A leucine on a strand of the ferric uptake regulation protein from Campylobacterota offers an antibody a greasy handhold, next to a helix bearing a tyrosine and an arginine. This protein is our target, and the binder is an antibody Fv.

Target sequence: MAYMNSNEIKEELNLKGIKNTKAKSILLHILKSSHAPKDVNTLYEACSKMTSVNLATVYRSLRQFNEKDIVQEFLGSDGVAQYEYIHQGAKSHPHFECETCHQVFCLGELKFEDALYFSNMAKQHKVNSINMTLRGVCDHCQENH

Starting binder: VH: DVQLKQSGPGLVQPSQSLSITCTVSGFSLTSSNVHWVRQSPGKGLEWLGVIWRNGNTRYNAAFISRLTISKDNSKSQVFFKMNSLQANDTGIYYCGRNTKFFAIDYWGQGTSVTVSS VL: DIQMTQTTSSLSASLGDRVTISCRASQDILLRLNWYQQKPDGTVKLLIYYADVLASGVPSRFSGSGSGTDYSLTISNLEQEDIATYFCQQGGRAPFTFGGGTKLEIK

Predicted complex (target, then binder):
Amino acid sequence: MAYMNSNEIKEELNLKGIKNTKAKSILLHILKSSHAPKDVNTLYEACSKMTSVNLATVYRSLRQFNEKDIVQEFLGSDGVAQYEYIHQGAKSHPHFECETCHQVFCLGELKFEDALYFSNMAKQHKVNSINMTLRGVCDHCQENH
Amino acid sequence: DVQLKQSGPGLVQPSQSLSITCTVSGFSLTSSNVHWVRQSPGKGLEWLGVIWRNGNTRYNAAFISRLTISKDNSKSQVFFKMNSLQANDTGIYYCGRNTKFFAIDYWGQGTSVTVSS
Amino acid sequence: DIQMTQTTSSLSASLGDRVTISCRASQDILLRLNWYQQKPDGTVKLLIYYADVLASGVPSRFSGSGSGTDYSLTISNLEQEDIATYFCQQGGRAPFTFGGGTKLEIK
């Protein structure tokens, strides 16, 4: 399953007012299938395996995606920006951020019951997303002997 | 309207600590990051560190041993503490808001700090 | 750390002039370059972020350009209120370092 539904990606780009090009469609697909934030060089290498693209196209596309809230950015442990697709609704998932090494981990989606619990705290308000970050010391840093 | 208002002492004796409170309005500390920058005659503008919206911090390595940044989201306050000040720490200290691209889009008025020699 | 260089520390120009202020990074910063204006009273304002994007509320006579290691801020049709010191800052790799500043005076 190397490619996602191109109609779904095209619709998402069009809803955000972004011209659907082959490079942007592939970049969005890579971001939607990623399990952790990725820096621009990692995303460029992944895109290059699937289409002819230069680095400038990738980081300008990421700027545009960030401006339109398609992705969010994190500061990686090396001090460089990393990007992650913003999942909507119950598909949003918690992150763990280590206070020692600054590594960010994706924790998986909230269960329906847990998402419902948080949505019900909003009473009559419509909840479009749940964003949650856990902080502490990761397993690797706890093993620091 | 987005505002960052700074308070704290302006005159500090050598080896003492500097504490500055940055009180924000017009935005939430749960949706924005706050950076600290200082300006000194000898070194110009220096980035000191950041507290992210989730409460985690990142410090400039040159200051990490003596700098602590913390916040209280419910009071809309960010706290800056730097220990063991010396004369070359004299300068103007700013807090500033960041939402995207690590750009500081709104700055506090600055806190002028003099460390008497 | 990435070093940011503004070789021109002071600059004089006349009202209505076009002024260009340069900034050079010690390594490629992938367009993550911000420009700030510091007024004589010490107030600081974001002008340009991500090399060429105009910040909200900033007059269109300000523009940014550049890529790689070389970036510029251009002020067209210079006005009295543009008396200030202009700083670049890189956002490519923490610590997010600043240039030394360029003080602009109007003769």
């Amino acid at each position: 399953m190397a490619y996602m539904n191109s109609n779904e990606i095209k619709e998402e780009l069009n809803l955000k007012g972004i011209k659907n090009t082959k490079a942007k469609s592939i970049l969005l697909h890579i971001l939607k299938s990623s399990h952790a934030p990725k820096d621009v060089n990692t995303l460029y290498e992944a895109c290059s395996k699937m289409t002819s693209v230069n680095l400038a196209t990738v980081y300008r596309s990421l700027r545009q995606f960030n401006e339109k809230d398609i992705v969010q950015e994190f500061l990686g442990s090396d001090g460089v920006a990393q990007y992650e697709y913003i999942h909507q609704g119950a598909k949003s998932h918690p992150h763990f951020e280590c206070e020692t090494c600054h590594q960010v981990f994706c924790l998986g989606e909230l269960k329906f019951e847990d998402a419902l619990y948080f949505s019900n705290m909003a009473k009559q308000h419509k909840v479009n997303s749940i964003n949650m970050t856990l902080r502490g010391v990761c397993d690797h840093c706890q093993e620091n002997h | 309207d987005v505002q960052l208002k700074q308070s704290g002492p302006g005159l500090v004796q050598p080896s003492q600590s500097l504490s500055i409170t940055c009180t924000v309005s017009g935005f939430s500390l749960t949706s924005s990051n706050v950076h600290w920058v200082r300006q000194s005659p000898g070194k110009g503008l220096e980035w000191l560190g950041v507290i992210w919206r989730n409460g985690n911090t990142r410090y400039n390595a040159a200051f990490i041993s003596r700098l602590t940044i913390s916040k209280d989201n419910s009071k809309s306050q960010v706290f800056f503490k730097m220990n063991s000040l010396q004369a070359n720490d004299t300068g103007i200290y700013y807090c500033g808001r960041n939402t995207k691209f690590f750009a500081i889009d709104y700055w506090g008025q600055g806190t002028s700090v003099t460390v008497s020699s | 750390d990435i070093q940011m260089t503004q070789t021109t520390s002071s600059l004089s120009a006349s009202l209505g002039d076009r002024v260009t202020i340069s900034c050079r990074a010690s390594q490629d910063i992938l367009l993550r370059l911000n420009w700030y204006q510091q007024k004589p009273d010490g107030t600081v304002k974001l002008l340009i972020y991500y090399a060429d994007v105009l910040a909200s509320g900033v007059p269109s006579r300000f523009s940014g350009s550049g890529s790689g290691t070389d970036y510029s801020l251009t002020i067209s049709n210079l006005e009295q209120e543009d008396i200030a010191t202009y700083f670049c800052q890189q956002g490519g790799r923490a610590p997010f370092t600043f240039g030394g500043g360029t003080k602009l005076e109007i003769k």

All structures and binding effects here are computed, and none has been tested by experiment. The prefixes H: and L: mark the binder's heavy and light chains, target residues have no prefix, and numbering runs sequentially along each chain.

At the start, that leucine, L75, is surrounded by H:W52, H:R58, H:F102 and L:F96. On the helix, Y59 meets L:L30 and L:L31, while R63 forms a salt bridge with L:D52 and lies against H:F101, L:Y50 and L:V53. Each step is compared with the parent sequence, meaning the best design so far.

## Step 1: H:R58K + L:L31V + L:Y50A

One would expect H:R58K + L:L31V + L:Y50A to bind far more weakly than the parent sequence. Originally, H:R58 hydrogen-bonds to the backbone of G76 and S77, L:L31 rests on Y59 and R60, and L:Y50 lies against R63. Lysine has fewer hydrogen-bonding options than arginine, and the other substitutions remove packing surface. The variant cannot be placed reliably, and no single substitution can be blamed. All are dropped.

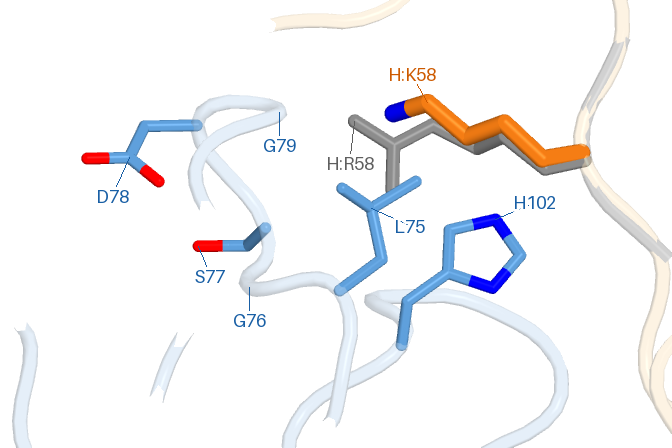
H:R58K is overlaid on the parent pose near L75, G76 and S77, with the old side chain gray, the new one orange and target residues blue. Each close-up shows one of several predicted models, with close polar atoms joined by dashes; the text goes by what most predictions agree on, which may be fewer bonds.

## Step 2: L:L30H

When it comes to L:L30H, predicted binding gets much worse. Leucine sits against the ring of Y59, whereas histidine yields no dependable arrangement of the complex. A more polar side chain probably suits this patch poorly, and leucine stays.

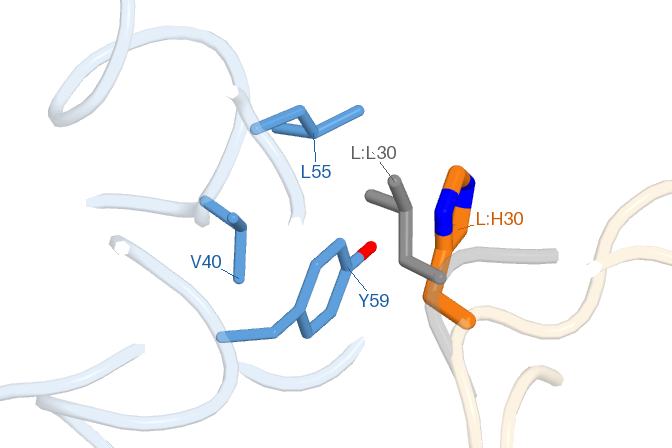
L:L30H is shown with V40, L55 and Y59.

## Step 3: H:W52L + L:L30F + L:R93G

Introducing H:W52L + L:L30F + L:R93G increases the predicted affinity. L:F30 keeps Y59 and also reaches L55 and A56, covering more nonpolar surface. The smaller H:L52 still meets L75. L:G93 gives up the arginine's contact with V80 and its hydrogen bond to the D78 backbone, and merely grazes G79.

The binder also shifts. H:N54 and H:N56 lose their hydrogen bonds to E97, while H:R58 settles against G76 and S77 and trades a bond to the S77 backbone for one to that of L75. The phenylalanine's reach is a tempting explanation, but credit belongs to the set, which is carried forward whole.

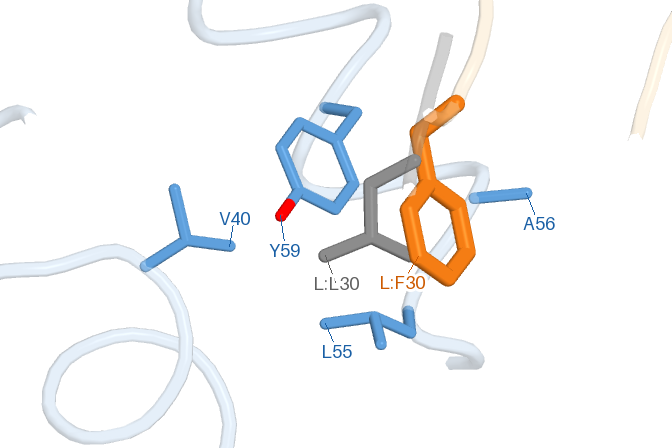
L:L30F is shown with V40, L55, A56 and Y59.

## Step 4: H:F102N

Note that H:F102N is expected to weaken the complex greatly. The phenylalanine, in the third heavy-chain loop, lies across E73, L75 and A81. With asparagine, no convincing pose emerges, presumably because a short, polar amide cannot replace the ring's hydrophobic surface. The parent sequence stands.

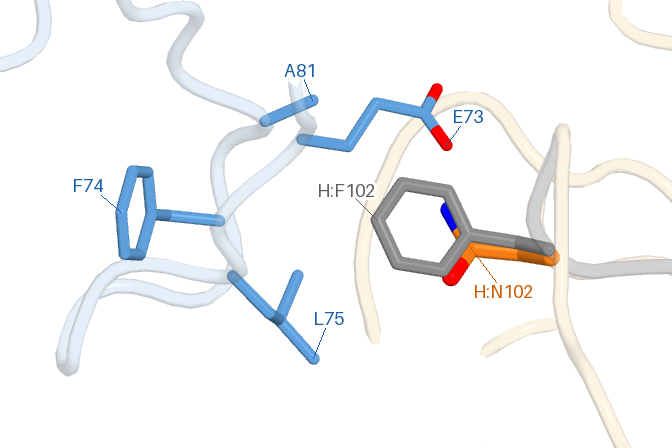
H:F102N is overlaid on the parent pose beside E73, F74, L75 and A81.

## Step 5: H:N56D

One would expect the H:N56D variant to bind more tightly than the parent sequence. The asparagine has no lasting target contact by now, and aspartate only brushes F74. However, its neighbors in the second heavy-chain loop, H:L52 and H:N54, both come to rest on F74. The aspartate's own contacts do not explain the gain, which may come from how the loop sits. H:D56 is kept.

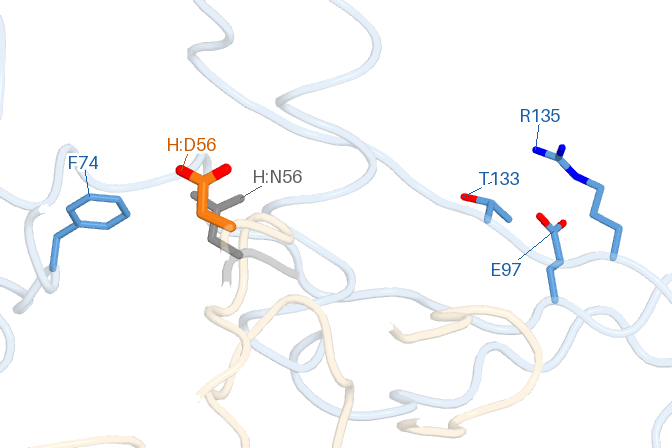
H:N56D is shown with F74, E97, T133 and R135.

## Step 6: L:F30R

With L:F30R, modeled binding gets far worse. Phenylalanine covers L55 and Y59, while the arginine variant has no trustworthy placement. As with histidine, the likely trouble is a polar group, here fully charged, facing a largely nonpolar patch. L:F30 remains.

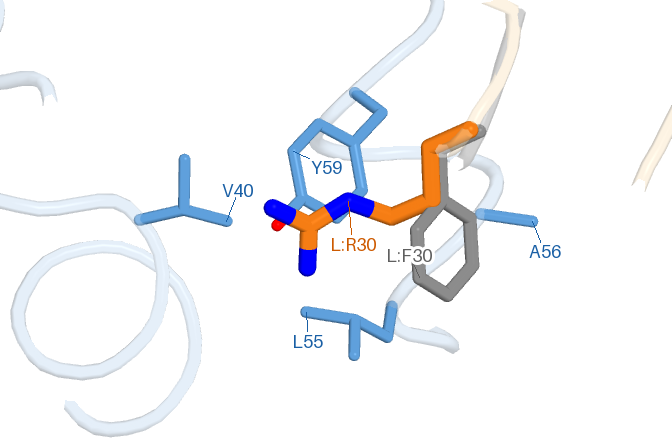
L:F30R is overlaid on the parent pose near L55, A56 and Y59.

## Step 7: H:R53I + H:N54T + L:Y50W

Introducing H:R53I + H:N54T + L:Y50W sharply decreases the computed affinity. H:I53 loses the arginine's hydrogen bond to the E73 backbone, and H:T54 leaves F74, with both only skimming N131. H:L52 also loses F74, and L:A94 no longer rests on G79. Meanwhile, L:W50 holds R63 and adds Y59.

New salt bridges join H:D56 to R135 and H:R58 to E97, although H:D56 also approaches the like charge of E97. The added contacts apparently cannot make up for those lost along the strand, but the substitutions' separate effects are unknown. None is kept.

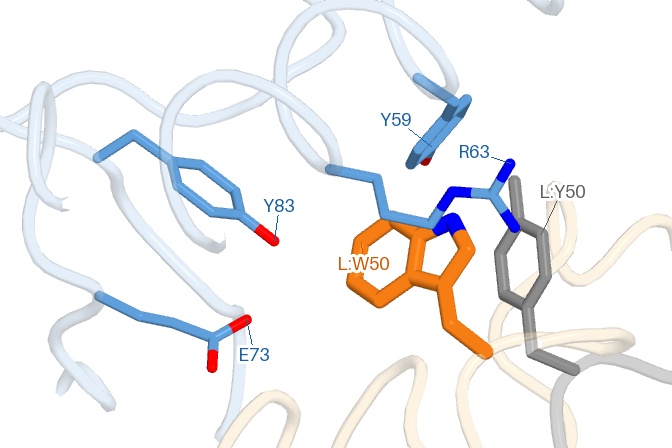
L:Y50W is shown with Y59, R63, E73 and Y83.

## Step 8: H:F102Y + L:R32P + L:Y50F

H:F102Y + L:R32P + L:Y50F is expected to weaken the complex severely. In the parent sequence, H:F102 covers the strand around L75, L:R32 leans on Y59, and L:Y50 meets R63. The variant gives no reliable structure to compare. It adds a hydroxyl at one contact, removes one at another, and inserts a proline that could distort the first light-chain loop. Any of these might contribute, and the set is discarded.

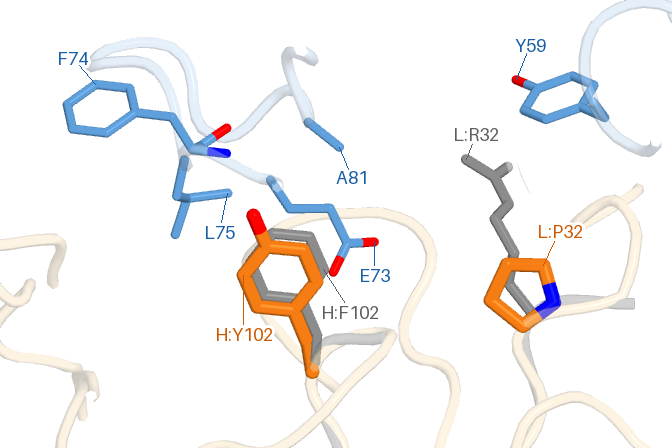
H:F102Y and L:R32P are overlaid on the parent pose near Y59, E73, L75 and A81.

## Step 9: L:F30V

One would expect L:F30V to bind more weakly than the parent sequence. Valine retains Y59 but no longer reaches L55. Elsewhere, H:N54 leaves F74 and H:K100 gains packing against N66. The penalty is milder than with arginine, suggesting that hydrophobic character preserves the pose while a longer reach improves the fit. Phenylalanine stays.

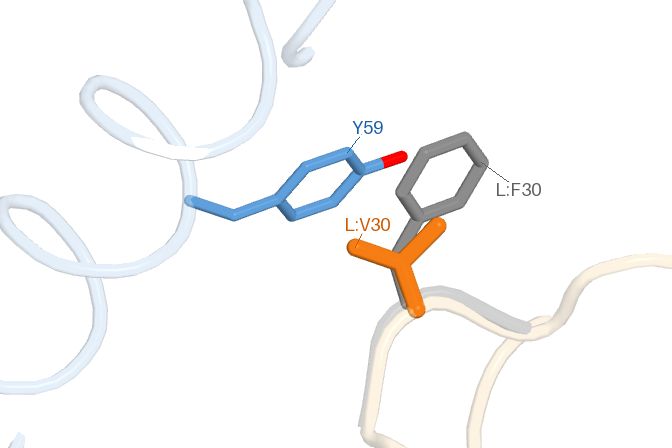
L:F30V is shown beside Y59, with the old binder overlaid on the new pose.

## Step 10: H:F101N + L:F30L + L:V53L

When it comes to H:F101N + L:F30L + L:V53L, predicted binding gets worse. H:N101 keeps the hydrogen bond from its backbone to E73, but loses the ring's packing against R63, N66 and E67. L:L30 still touches L55 and Y59, and L:L53 now meets E67. Gains elsewhere, including a hydrogen bond from L:R32 to Y83, do not rescue the variant. Losing the H:F101 ring is the likeliest cause, though it is not tested alone. The parent sequence is unchanged.

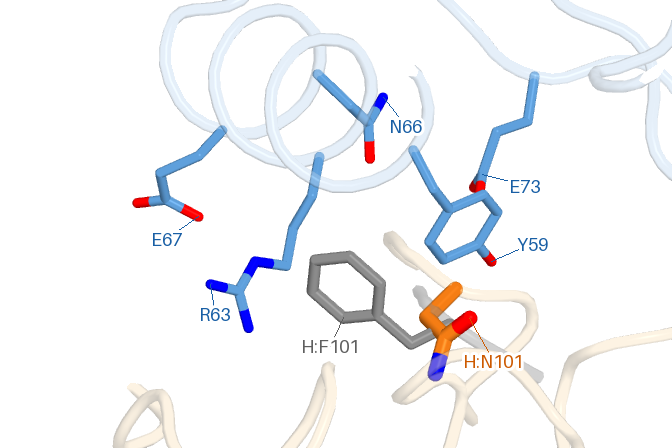
H:F101N is shown with R63, N66, E67 and E73.

## Step 11: H:F102Y

Introducing H:F102Y alone greatly decreases the predicted affinity. Where phenylalanine fits against E73, L75 and A81, tyrosine leaves the complex without a credible pose. The only difference is a hydroxyl, which may be crowded or buried without a partner. This substitution could account for step 8 by itself, although that does not clear its companions there. H:F102 is retained.

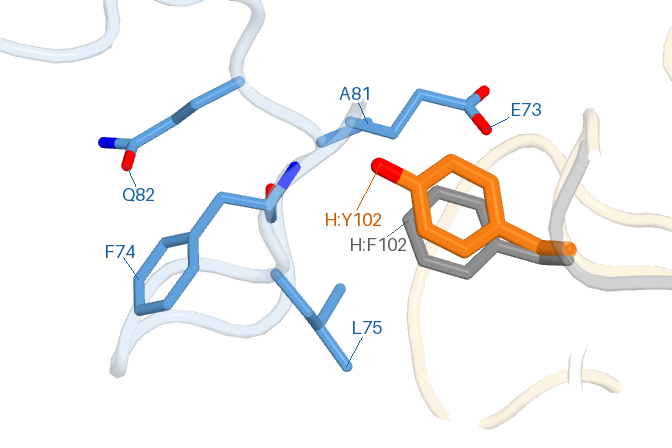
H:F102Y is overlaid on the parent pose beside E73, L75, A81 and Q82.

## Step 12: L:V53S

Note that L:V53S is expected to strengthen the complex. Valine makes only glancing contact with R63 and E67. Serine hydrogen-bonds to R63, and the backbone of nearby L:Y50 gains a bond to the same arginine. Here a hydroxyl has a partner, which plausibly makes it more useful than a loosely placed methyl group. L:S53 joins the parent sequence.

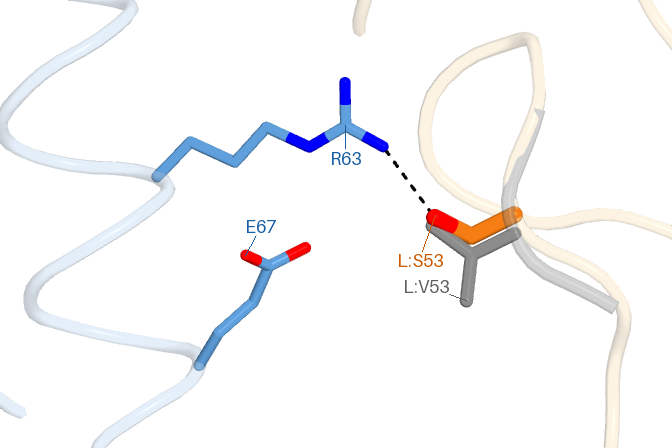
L:V53S is shown with R63 and E67.

## Step 13: L:Y49W + L:S53P + L:G93F

One would expect L:Y49W + L:S53P + L:G93F to bind much more weakly than the parent sequence. Proline cannot supply the serine's hydrogen bond to R63. The framework residue L:Y49 and the loop residue L:G93 lie just within reach of R63 and G79, respectively, and larger rings might crowd those spots. With no well-defined pose, these remain guesses. The substitutions are set aside.

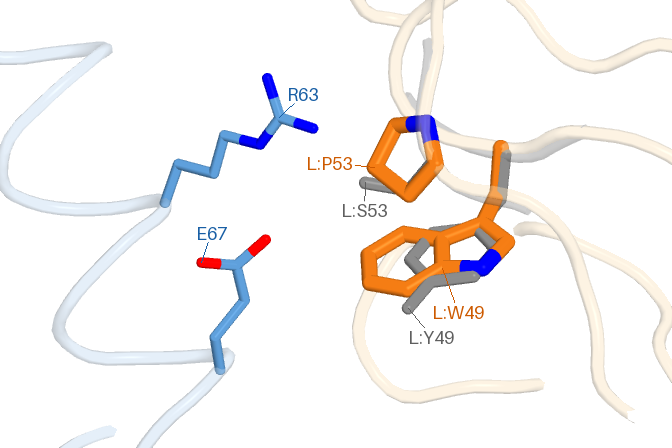
L:S53P and L:Y49W are overlaid on the parent pose near R63 and E67.

## Step 14: H:R58M

With H:R58M, modeled binding gets worse. Arginine lies along L75, G76 and S77 and donates hydrogen bonds to the backbone of L75 and G76. Methionine contacts L75, S77 and G79, but its side chain has no donor. H:L52 also loses its packing against F74, as does L:A94 against G79. Shape alone seems insufficient here, and arginine stays.

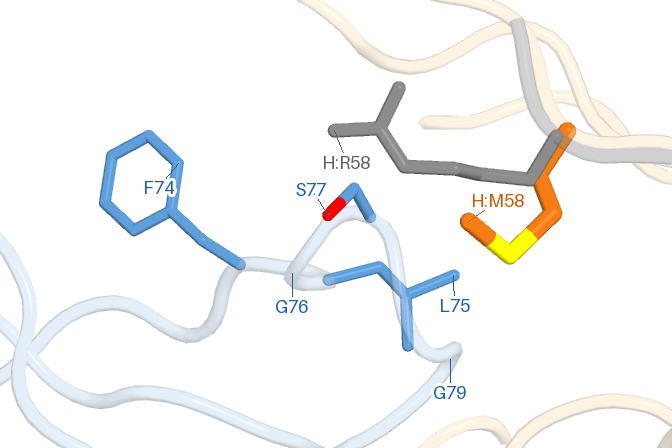
H:R58M is shown with F74, L75, G76, S77 and G79.

## The resulting design

The best design is the one from step 12, carrying H:W52L + H:N56D + L:L30F + L:V53S + L:R93G. It is predicted to bind far better than the starting antibody, and its interface is modeled with confidence.

Final binder: VH: DVQLKQSGPGLVQPSQSLSITCTVSGFSLTSSNVHWVRQSPGKGLEWLGVILRNGDTRYNAAFISRLTISKDNSKSQVFFKMNSLQANDTGIYYCGRNTKFFAIDYWGQGTSVTVSS VL: DIQMTQTTSSLSASLGDRVTISCRASQDIFLRLNWYQQKPDGTVKLLIYYADSLASGVPSRFSGSGSGTDYSLTISNLEQEDIATYFCQQGGGAPFTFGGGTKLEIK

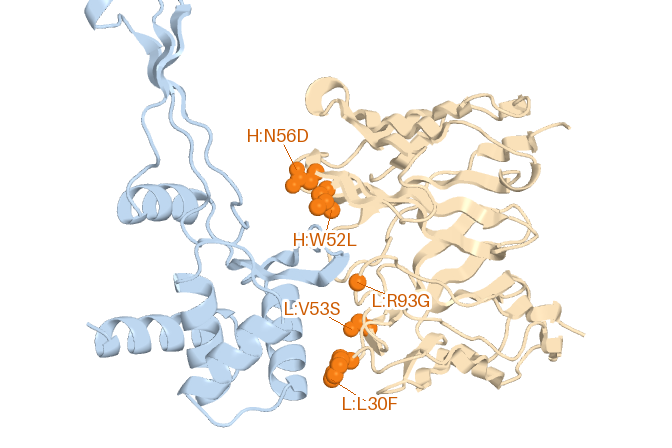
The whole final complex shows the target in pale blue, the binder in pale orange and the side chains that differ from the start as orange spheres.

## What this target wants

Around L75, the predictions favor a hydrophobic enclosure made of H:F102, H:L52, L:A94 and L:F96. The evidence is clearest for H:F102, where both asparagine and tyrosine fare very badly. Alongside it, they favor arginine at H:58 to bond with the target backbone. H:R53 similarly holds the E73 backbone and pairs with E84, though its contribution is not isolated. Aspartate is preferred to asparagine at H:56, perhaps through an indirect effect.

On the helix, the predictions favor a large nonpolar side chain at L:30 that spans L55 and Y59, and probably the ring of H:F101 across R63, N66 and E67. R63 is well served by polar partners: the carboxylate of L:D52, the hydroxyl of L:S53 and the backbone of L:Y50.

The models argue against polar or charged groups at L:30, polar groups at H:102, shrinking L:30 to valine, and replacing the hydrogen bonds of H:R58 with packing alone.